The site on this winged helix-turn-helix transcriptional regulator from Microvirga poses a mixed chemical problem. Small alanines, a glycine and a phenylalanine offer nonpolar surface, but they lie among arginines, acidic side chains and hydroxyl groups. A binder has to cover the greasy parts without stranding the polar groups away from water.

Target sequence: MKDERIRSVAQSCLSRRTRATAAVLSRHYGAQLRSTGLSGVEFSLLVAIAGQDGPSVSAVAETLGFDSTTVVRNLKHLERRRFVESEGGRGRAGKRLRVTDEGEAALSAALDSWEVVNRALVEKLGAARVKEGLRFLEALEEVALSSAAPRAPKV

Starting design, a helical minibinder of 93 residues: GESKIIRFIKFFQKQAEDDPEAVQIAAYNLYKAAEKAIKEKYDPEEKEEIKKELKKALRVLKKVVKREPKKVSKEARENVKKLEKAVKKFEKQ

Co-folded model of the target and the binder:
Amino acid sequence: MKDERIRSVAQSCLSRRTRATAAVLSRHYGAQLRSTGLSGVEFSLLVAIAGQDGPSVSAVAETLGFDSTTVVRNLKHLERRRFVESEGGRGRAGKRLRVTDEGEAALSAALDSWEVVNRALVEKLGAARVKEGLRFLEALEEVALSSAAPRAPKV
Amino acid sequence: GESKIIRFIKFFQKQAEDDPEAVQIAAYNLYKAAEKAIKEKYDPEEKEEIKKELKKALRVLKKVVKREPKKVSKEARENVKKLEKAVKKFEKQ
């Protein structure tokens, strides 16, 4: 196939580029966080739950861009470890998540490792460039969401 | 009641005792707790109790590593070594 648009996809497709970057970063942060004993997904879940006021499972899944199966499976691991608890009874309605005191300790210790990785990247790229890059990613998401129609896509 | 640091040491000791795959996270958190204890000032009685509990936790984790070597990762063994070094450093205080 000699269609020049194949090269354009390879070089300029925003969807391909961001997916490739996310994969590289996930492996990079995951390697640094491995010693903590938390997977990258578990770390992300703890951060999301700690950063919200009693979120539902679906709220956490939406915040992180994870499908519900991935979130539910990893929440079971965190609950078994007693790092996360559910409040509001057995039904799915009104069930809210919180990080336990022990989960906060594990998260705090893991944030030390996260800070090392994150600071190293920011230092090499420059704080201003990182700030503009993050703004660009937010703008990209905002444009894509506003163009997708009134119904939010399922993640 | 027990101080927060003693409760956390016992919690992570128990996690590793109940599940050999938890040695990695337990040793990491115990190592971080030991490093905090080295930096902070405690009265002599509490400091001695923290030392006692950290040494007990280290002994338990070492037993789990020996008993269940196939369930304990390389990273977990590295964390246990870091914990051991931190406990020895704390003992010198």
């Amino acid at each position: 196939m000699k269609d020049e648009r194949i090269r354009s996809v390879a070089q300029s497709c925003l969807s391909r580029r961001t997916r490739a970057t996310a994969a590289v970063l996930s492996r990079h942060y995951g390697a640094q966080l491995r010693s903590t004993g938390l997977s990258g997904v578990e770390f992300s879940l703890l951060v999301a739950i700690a950063g919200q006021d009693g979120p539902s499972v679906s709220a956490v899944a939406e915040t992180l861009g994870f499908d519900s199966t991935t979130v539910v499976r990893n929440l079971k691991h965190l609950e078994r470890r007693r790092f996360v608890e559910s409040e509001g009874g057995r039904g799915r309605a009104g069930k809210r998540l919180r990080v336990t005191d022990e989960g906060e300790a594990a998260l705090s210790a893991a944030l030390d490792s996260w800070e090392v990785v994150n600071r190293a990247l920011v230092e090499k790229l420059g704080a201003a460039r990182v700030k503009e890059g993050l703004r660009f990613l937010e703008a990209l998401e905002e444009v894509a969401l506003s163009s997708a129609a009134p119904r939010a896509p399922k993640v | 009641g027990e101080s927060k640091i003693i409760r956390f040491i016992k919690f992570f000791q128990k996690q590793a005792e109940d599940d050999p795959e938890a040695v990695q996270i337990a040793a990491y958190n115990l190592y971080k707790a030991a490093e905090k204890a080295i930096k902070e000032k405690y009265d002599p009685e509490e400091k001695e109790e923290i030392k006692k509990e950290l040494k007990k936790a280290l002994r338990v984790l070492k037993k789990v590593v020996k008993r269940e070597p196939k369930k304990v990762s390389k990273e977990a063994r590295e964390n246990v070594k870091k914990l051991e070094k931190a406990v020895k450093k704390f003992e010198k205080q």

All structures and binding effects here are computed, and none is measured. Each trial makes swaps in the template, meaning the best design so far, and is compared with it.

## Trial 1: F11M/Y28R

F11M/Y28R likely makes a far poorer binder than the template. In the template, F11 on binder helix 1 rests against target R82, F83 and E102. Y28 on helix 2 covers target S35, T36 and A109 and hydrogen bonds to S113 and the A109 backbone. The variant has no reliable modelled placement. Losing either ring could be responsible, as could putting a charge near the alanine.

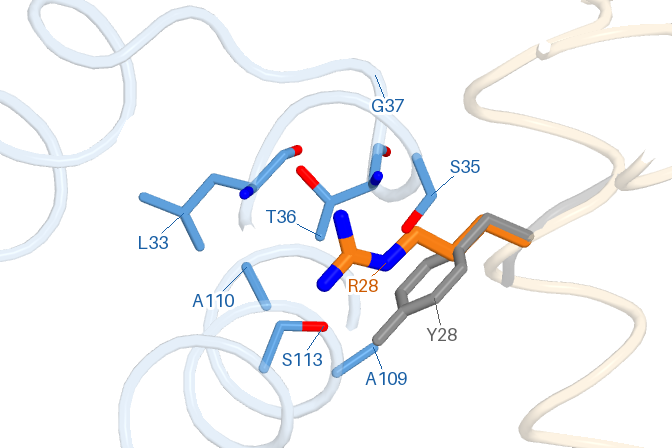
Y28R overlaid on the template's pose near target S35, T36, A109 and S113, with the old side chain gray, the new one orange and target residues blue. Dashes in these pictures mark polar contacts in a single prediction; the text counts only contacts that most of the models share.

## Trial 2: Y28I/N79L

Y28I/N79L severely impairs predicted binding, and the model cannot place the binder with confidence. Isoleucine is nonpolar but lacks tyrosine's reach and flat face. On binder helix 4, leucine cannot make the hydrogen bond from N79 to the target's S35 backbone. Both swaps affect the same stretch of target, and their effects cannot be separated.

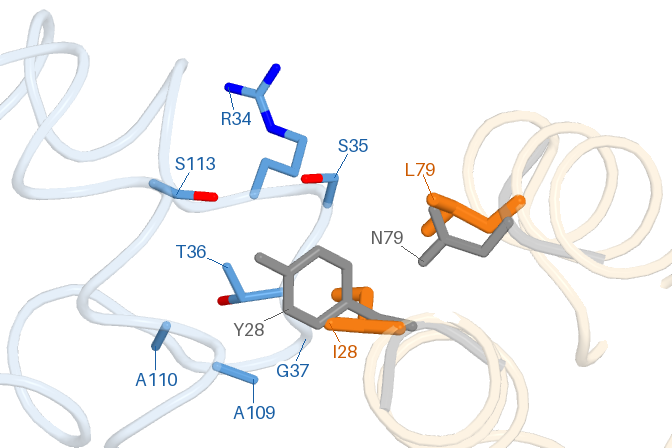
Y28I/N79L overlaid on the template's pose near target R34, S35, T36 and A109.

## Trial 3: F12K/Q15E

The predicted outcome for F12K/Q15E is a large loss, with no dependable bound structure. On binder helix 1, F12 lies against target F83 and Q15 hydrogen bonds to the backbone of target R81. Lysine puts a charge where two rings met, and glutamate lacks glutamine's amide donor. Either change might unsettle this end of the site.

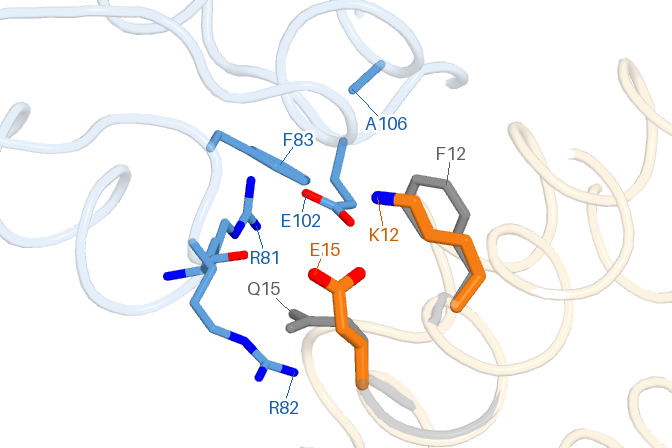
F12K/Q15E overlaid on the template's pose near target R81, F83 and E102.

## Trial 4: F11M/E75S

F11M/E75S leaves the binder's modelled hold much looser, and its position uncertain. Serine is too short and uncharged to reproduce the salt bridge from E75, on binder helix 4, to target R34. F11M has now appeared in two large losses, which suggests that a flexible chain replaces this ring poorly, though neither trial isolates it.

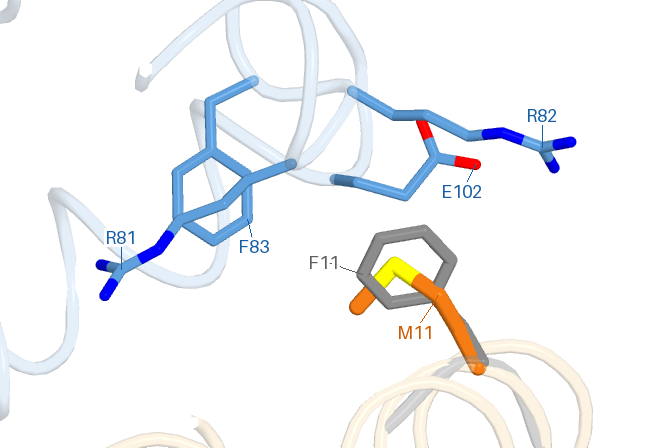
F11M with target R81, R82, F83 and E102.

## Trial 5: F11H/N79L

F11H/N79L is likely a much weaker binder than the template. No trustworthy complex emerges, so the new contacts are unknown. Histidine keeps a ring beside target F83, but a smaller, more polar one, while leucine again removes the amide that bonds to target S35.

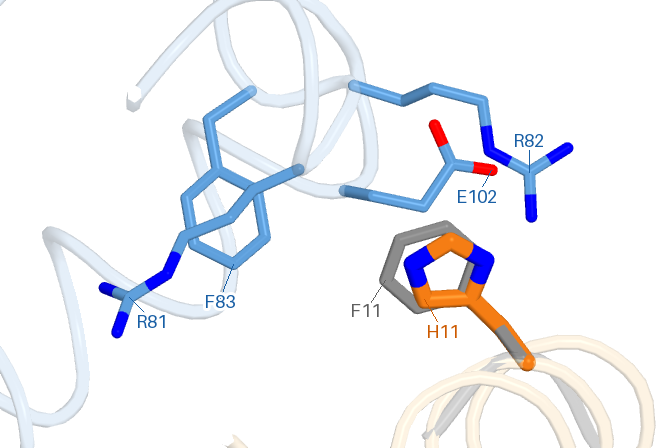
F11H overlaid on the template's pose near target R81, R82, F83 and E102.

## Trial 6: I25V/N29T

I25V/N29T greatly improves predicted binding. Both positions are on binder helix 2. I25 touched target T36, G37, L38, R81 and F83, whereas the smaller V25 keeps just G37 and F83. T29 extends the old contact with target A106 to A105. Binder K36 also gains a hydrogen bond to target S108 and a salt bridge to D112.

Threonine's methyl group plausibly suits the alanines better than an amide does, and valine may let the helix settle more comfortably, though the credit cannot be divided. This design becomes the template.

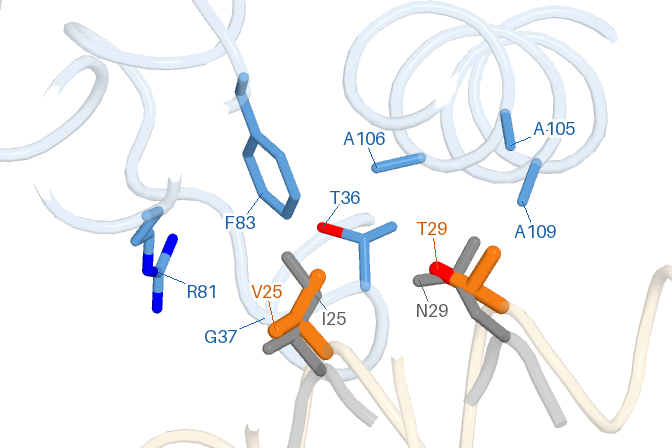
I25V/N29T with target G37, F83, A105 and A106.

## Trial 7: Q15K/Y28F

The computed result for Q15K/Y28F is a clear loss. Binder K15 touches target R81 but lacks the backbone hydrogen bond, and it brings a positive charge toward an arginine. F28 still covers target S35, T36 and A109 but has no hydroxyl to bond to the A109 backbone. The salt bridge from binder K32 to target D112 also goes. Charge repulsion or the missing polar contacts could explain the drop.

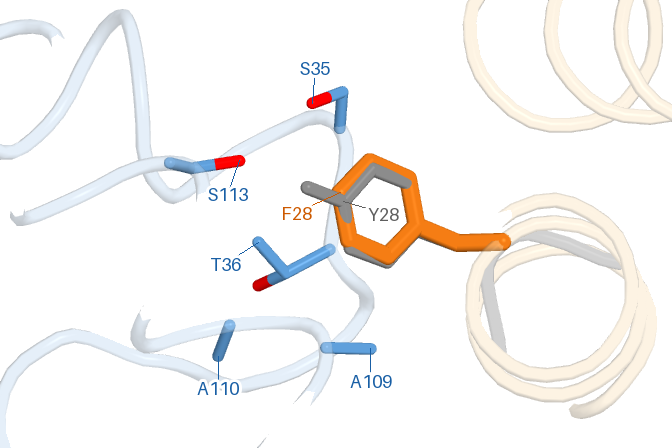
Y28F with target S35, T36, A109 and S113.

## Trial 8: F8I/D18E

F8I/D18E leaves the predicted hold tighter. On binder helix 1, I8 meets the same target residues as F8 did: D101, E102 and A105. Position 18 has no lasting target contact before or after. Binder K4 now lies against target D101 and forms salt bridges with D101 and E104, while binder K36 loses its bridge to target D112.

The smaller side chain at position 8 may give K4 access to the acidic patch, although D18E could contribute indirectly. Both swaps join I25V/N29T in the template.

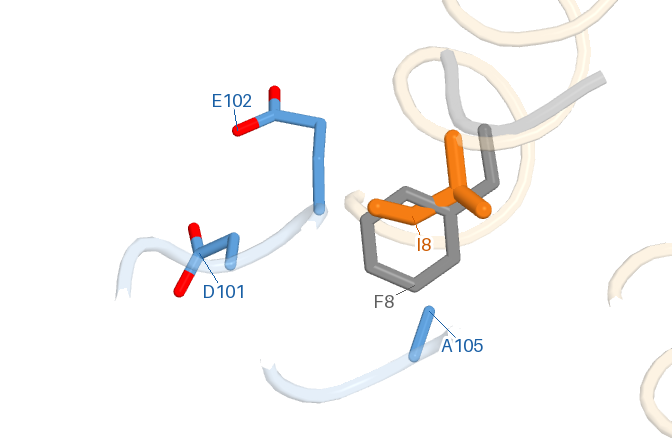
F8I with target D101, E102 and A105.

## Trial 9: K4E/T29N

K4E/T29N likely binds far more weakly than the template. Binder E4 loses the salt bridges to target D101 and E104, as expected for an acid facing acids, and binder I8 slips off D101. N29 touches target A106 and hydrogen bonds to its backbone but gives up A105. That new bond does not rescue a design that combines a charge reversal with less cover over the alanines.

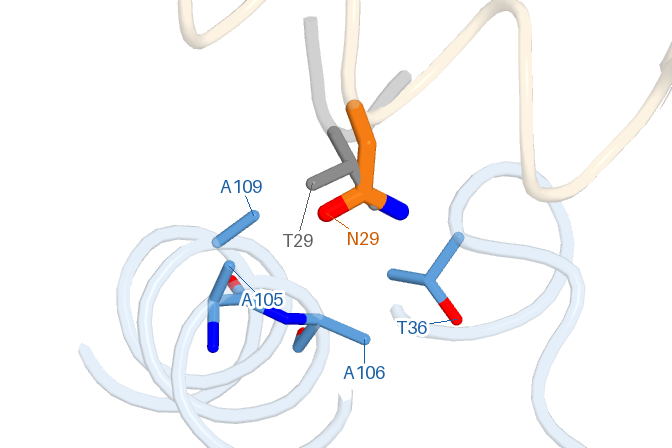
T29N with target T36, A105, A106 and A109.

## Trial 10: F11I/Q24S

F11I/Q24S sharply impairs modelled binding. Binder I11 keeps target E102 but no longer reaches R82 or F83. On helix 2, Q24 hydrogen bonded to the target's R34 backbone and lay against G37, whereas S24 only grazes S35, T36 and G37. Binder E75 also leaves target S35. Both replacements appear too short for the gaps they must span.

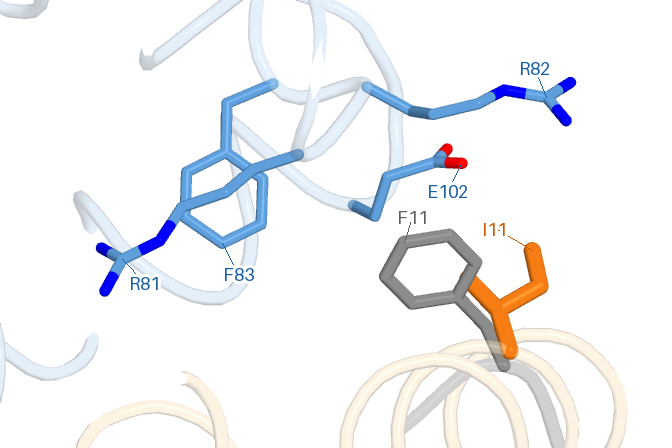
F11I with target R81, R82, F83 and E102.

## Trial 11: F11W/T29M

The predicted outcome for F11W/T29M is a large loss, and the model finds no convincing placement. Both swaps add bulk, at binder position 11 beside target R82, F83 and E102 and at position 29 against target A105 and A106. Crowding at either spot is plausible, but there are no reliable contacts to confirm it.

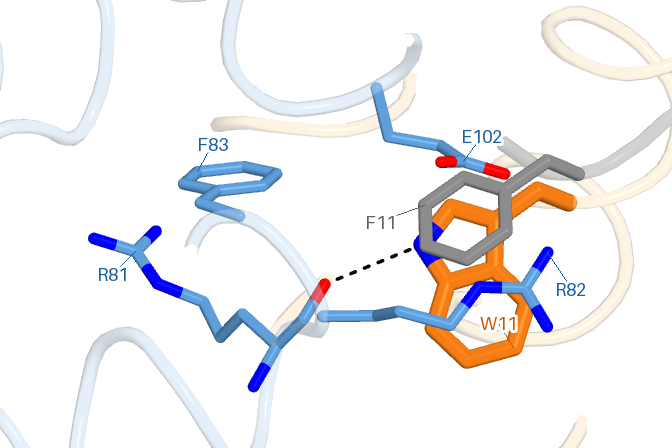
F11W with target R81, R82, F83 and E102.

## Trial 12: F12M/E75K

F12M/E75K leaves the computed hold much looser. Binder M12 keeps the contacts with target F83 and E102, but its neighbor F11 loses F83. K75 retains target S35 and loses R34, whose charge it now shares. The F12 ring may help organize the aromatic cluster around F83, and repulsion from R34 may add to the loss.

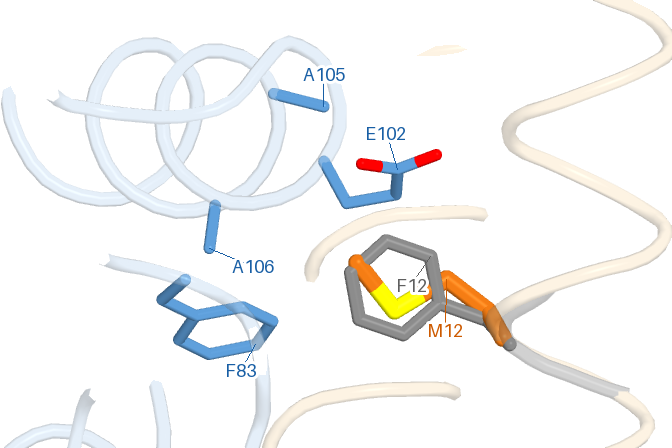
F12M with target F83, E102, A105 and A106.

## Trial 13: E75W/N79L

E75W/N79L likely makes a poorer binder than the template. On binder helix 4, W75 touches target R34 and S35, as glutamate did. L79 merely brushes target S35, and the backbone hydrogen bond is gone. This polar edge seems to gain nothing from greasy side chains. The complex survives N79L here, hinting that its partner swaps mattered in trials 2 and 5, although those used a different template.

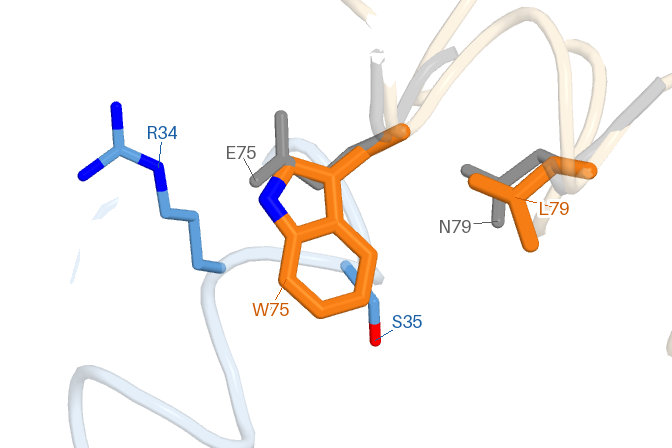
E75W/N79L with target R34 and S35.

## Trial 14: I8H/F11K

I8H/F11K impairs predicted binding. Binder H8 keeps only target A105. K11 forms a salt bridge with target E102 but abandons R82 and F83, and binder K4 loses target D101 and E104. Elsewhere, binder F12 gains target A105, T29 gains A109, and K36 regains its bridge to D112. These additions apparently do not repay the lost packing and salt bridges along helix 1.

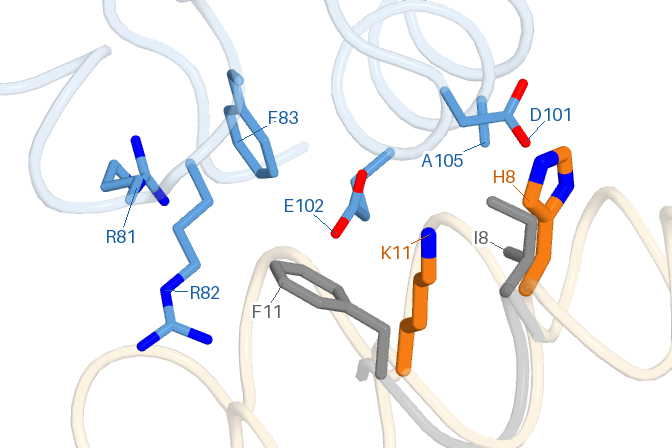
I8H/F11K with target R82, F83, D101, E102 and A105.

## Trial 15: Y28F/E48K

The modelled outcome for Y28F/E48K is a wash, so the template stays. Binder F28 keeps the ring against target S35, T36 and A109 while dropping the hydrogen bond to S113. Binder K36 takes over the salt bridge to target D112 from K32. Position 48, on helix 3, makes no sustained target contact with either charge. The ring at position 28 seems to matter more than its hydroxyl.

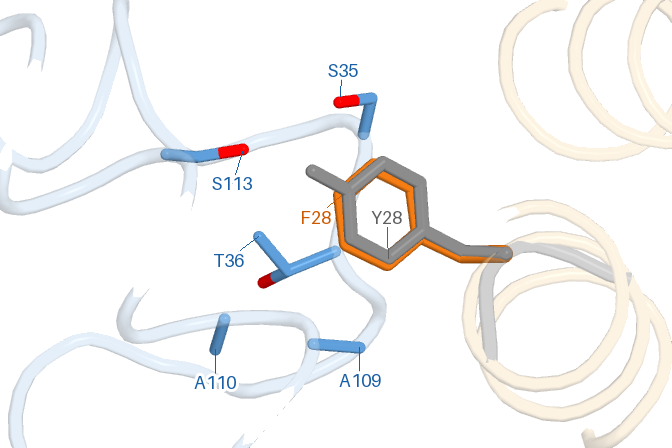
Y28F with target S35, T36, A109 and S113.

## Trial 16: I6V/E75D

I6V/E75D leaves the predicted hold about as it was, and neither swap is kept. Position 6 on binder helix 1 has no persistent target contact either way. E75 in this template touches target R34 and S35, while D75 keeps S35 and forms a salt bridge with R34. The shorter acid appears tolerated, but the contacts do not explain why its bridge brings no gain.

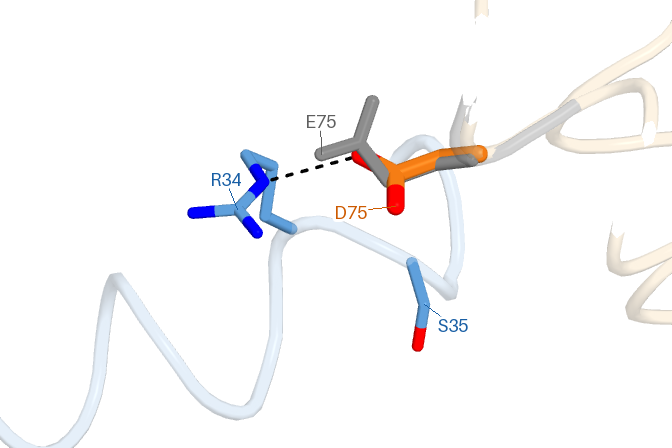
E75D with target R34 and S35.

## Trial 17: Q15E/Y28F

Q15E/Y28F is likely on par with the template and is not carried forward. Binder E15 loses the hydrogen bond to the target's R81 backbone. F28 again keeps its packing without the bond to target S113, and binder K36 replaces K32 at target D112. Both hydrogen bonds therefore look dispensable. This points toward F12K in trial 3 and Q15K in trial 7 as the costlier swaps, with the caveat that the templates differed.

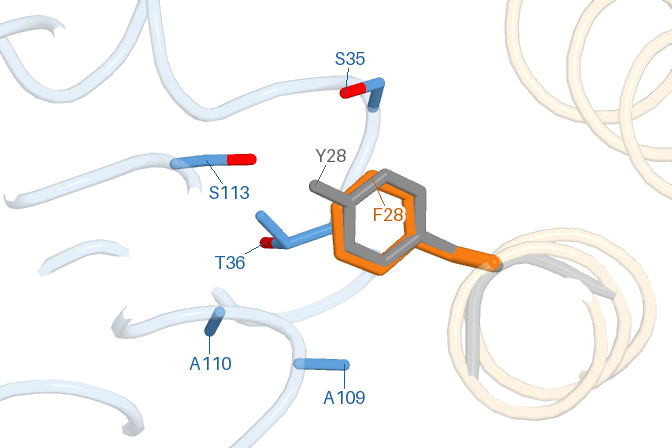
Y28F with target S35, T36, A109 and S113.

## The resulting design

The best design comes from trial 8 and carries F8I/D18E/I25V/N29T. It is predicted to bind far better than the starting design, with a confidently modelled interface.

Final sequence: GESKIIRIIKFFQKQAEEDPEAVQVAAYTLYKAAEKAIKEKYDPEEKEEIKKELKKALRVLKKVVKREPKKVSKEARENVKKLEKAVKKFEKQ

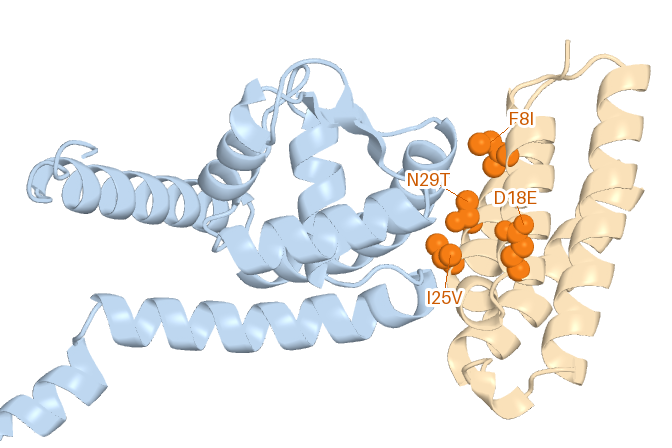
The whole final complex, with the target pale blue, the binder pale orange and side chains that differ from the start as orange spheres.

## What this target wants

Because the swaps came in pairs, preferences at single positions are inferences. On binder helix 1, the predictions favor phenylalanine at 11 and 12, around target F83 and E102. Every variant replacing either ring fares worse. They also favor a compact nonpolar residue such as I8 against target A105, with positive charges facing the acidic patch: K4 pairs with target D101 and E104, and R7 with D101.

On helix 2, the predictions favor small branched side chains, with V25 against target G37 and F83 and T29 against A105 and A106. Position 28 suits an aromatic ring over target S35, T36 and A109, and its hydroxyl appears optional. A lysine at 32 or 36 can pair with target D112. At the polar edge, the favored arrangement has the binder amides Q24 and N79 bonding to the target backbone at R34 and S35, and either acid at 75 near R34.

The predictions argue against like charges facing each other, as with an acid at binder position 4 or lysine at 15 or 75. They also discourage extra bulk at 29, a shortened side chain at 24, and greasy replacements along helix 4. An added hydrogen bond or salt bridge does not by itself predict tighter binding, especially when nonpolar packing is lost alongside it.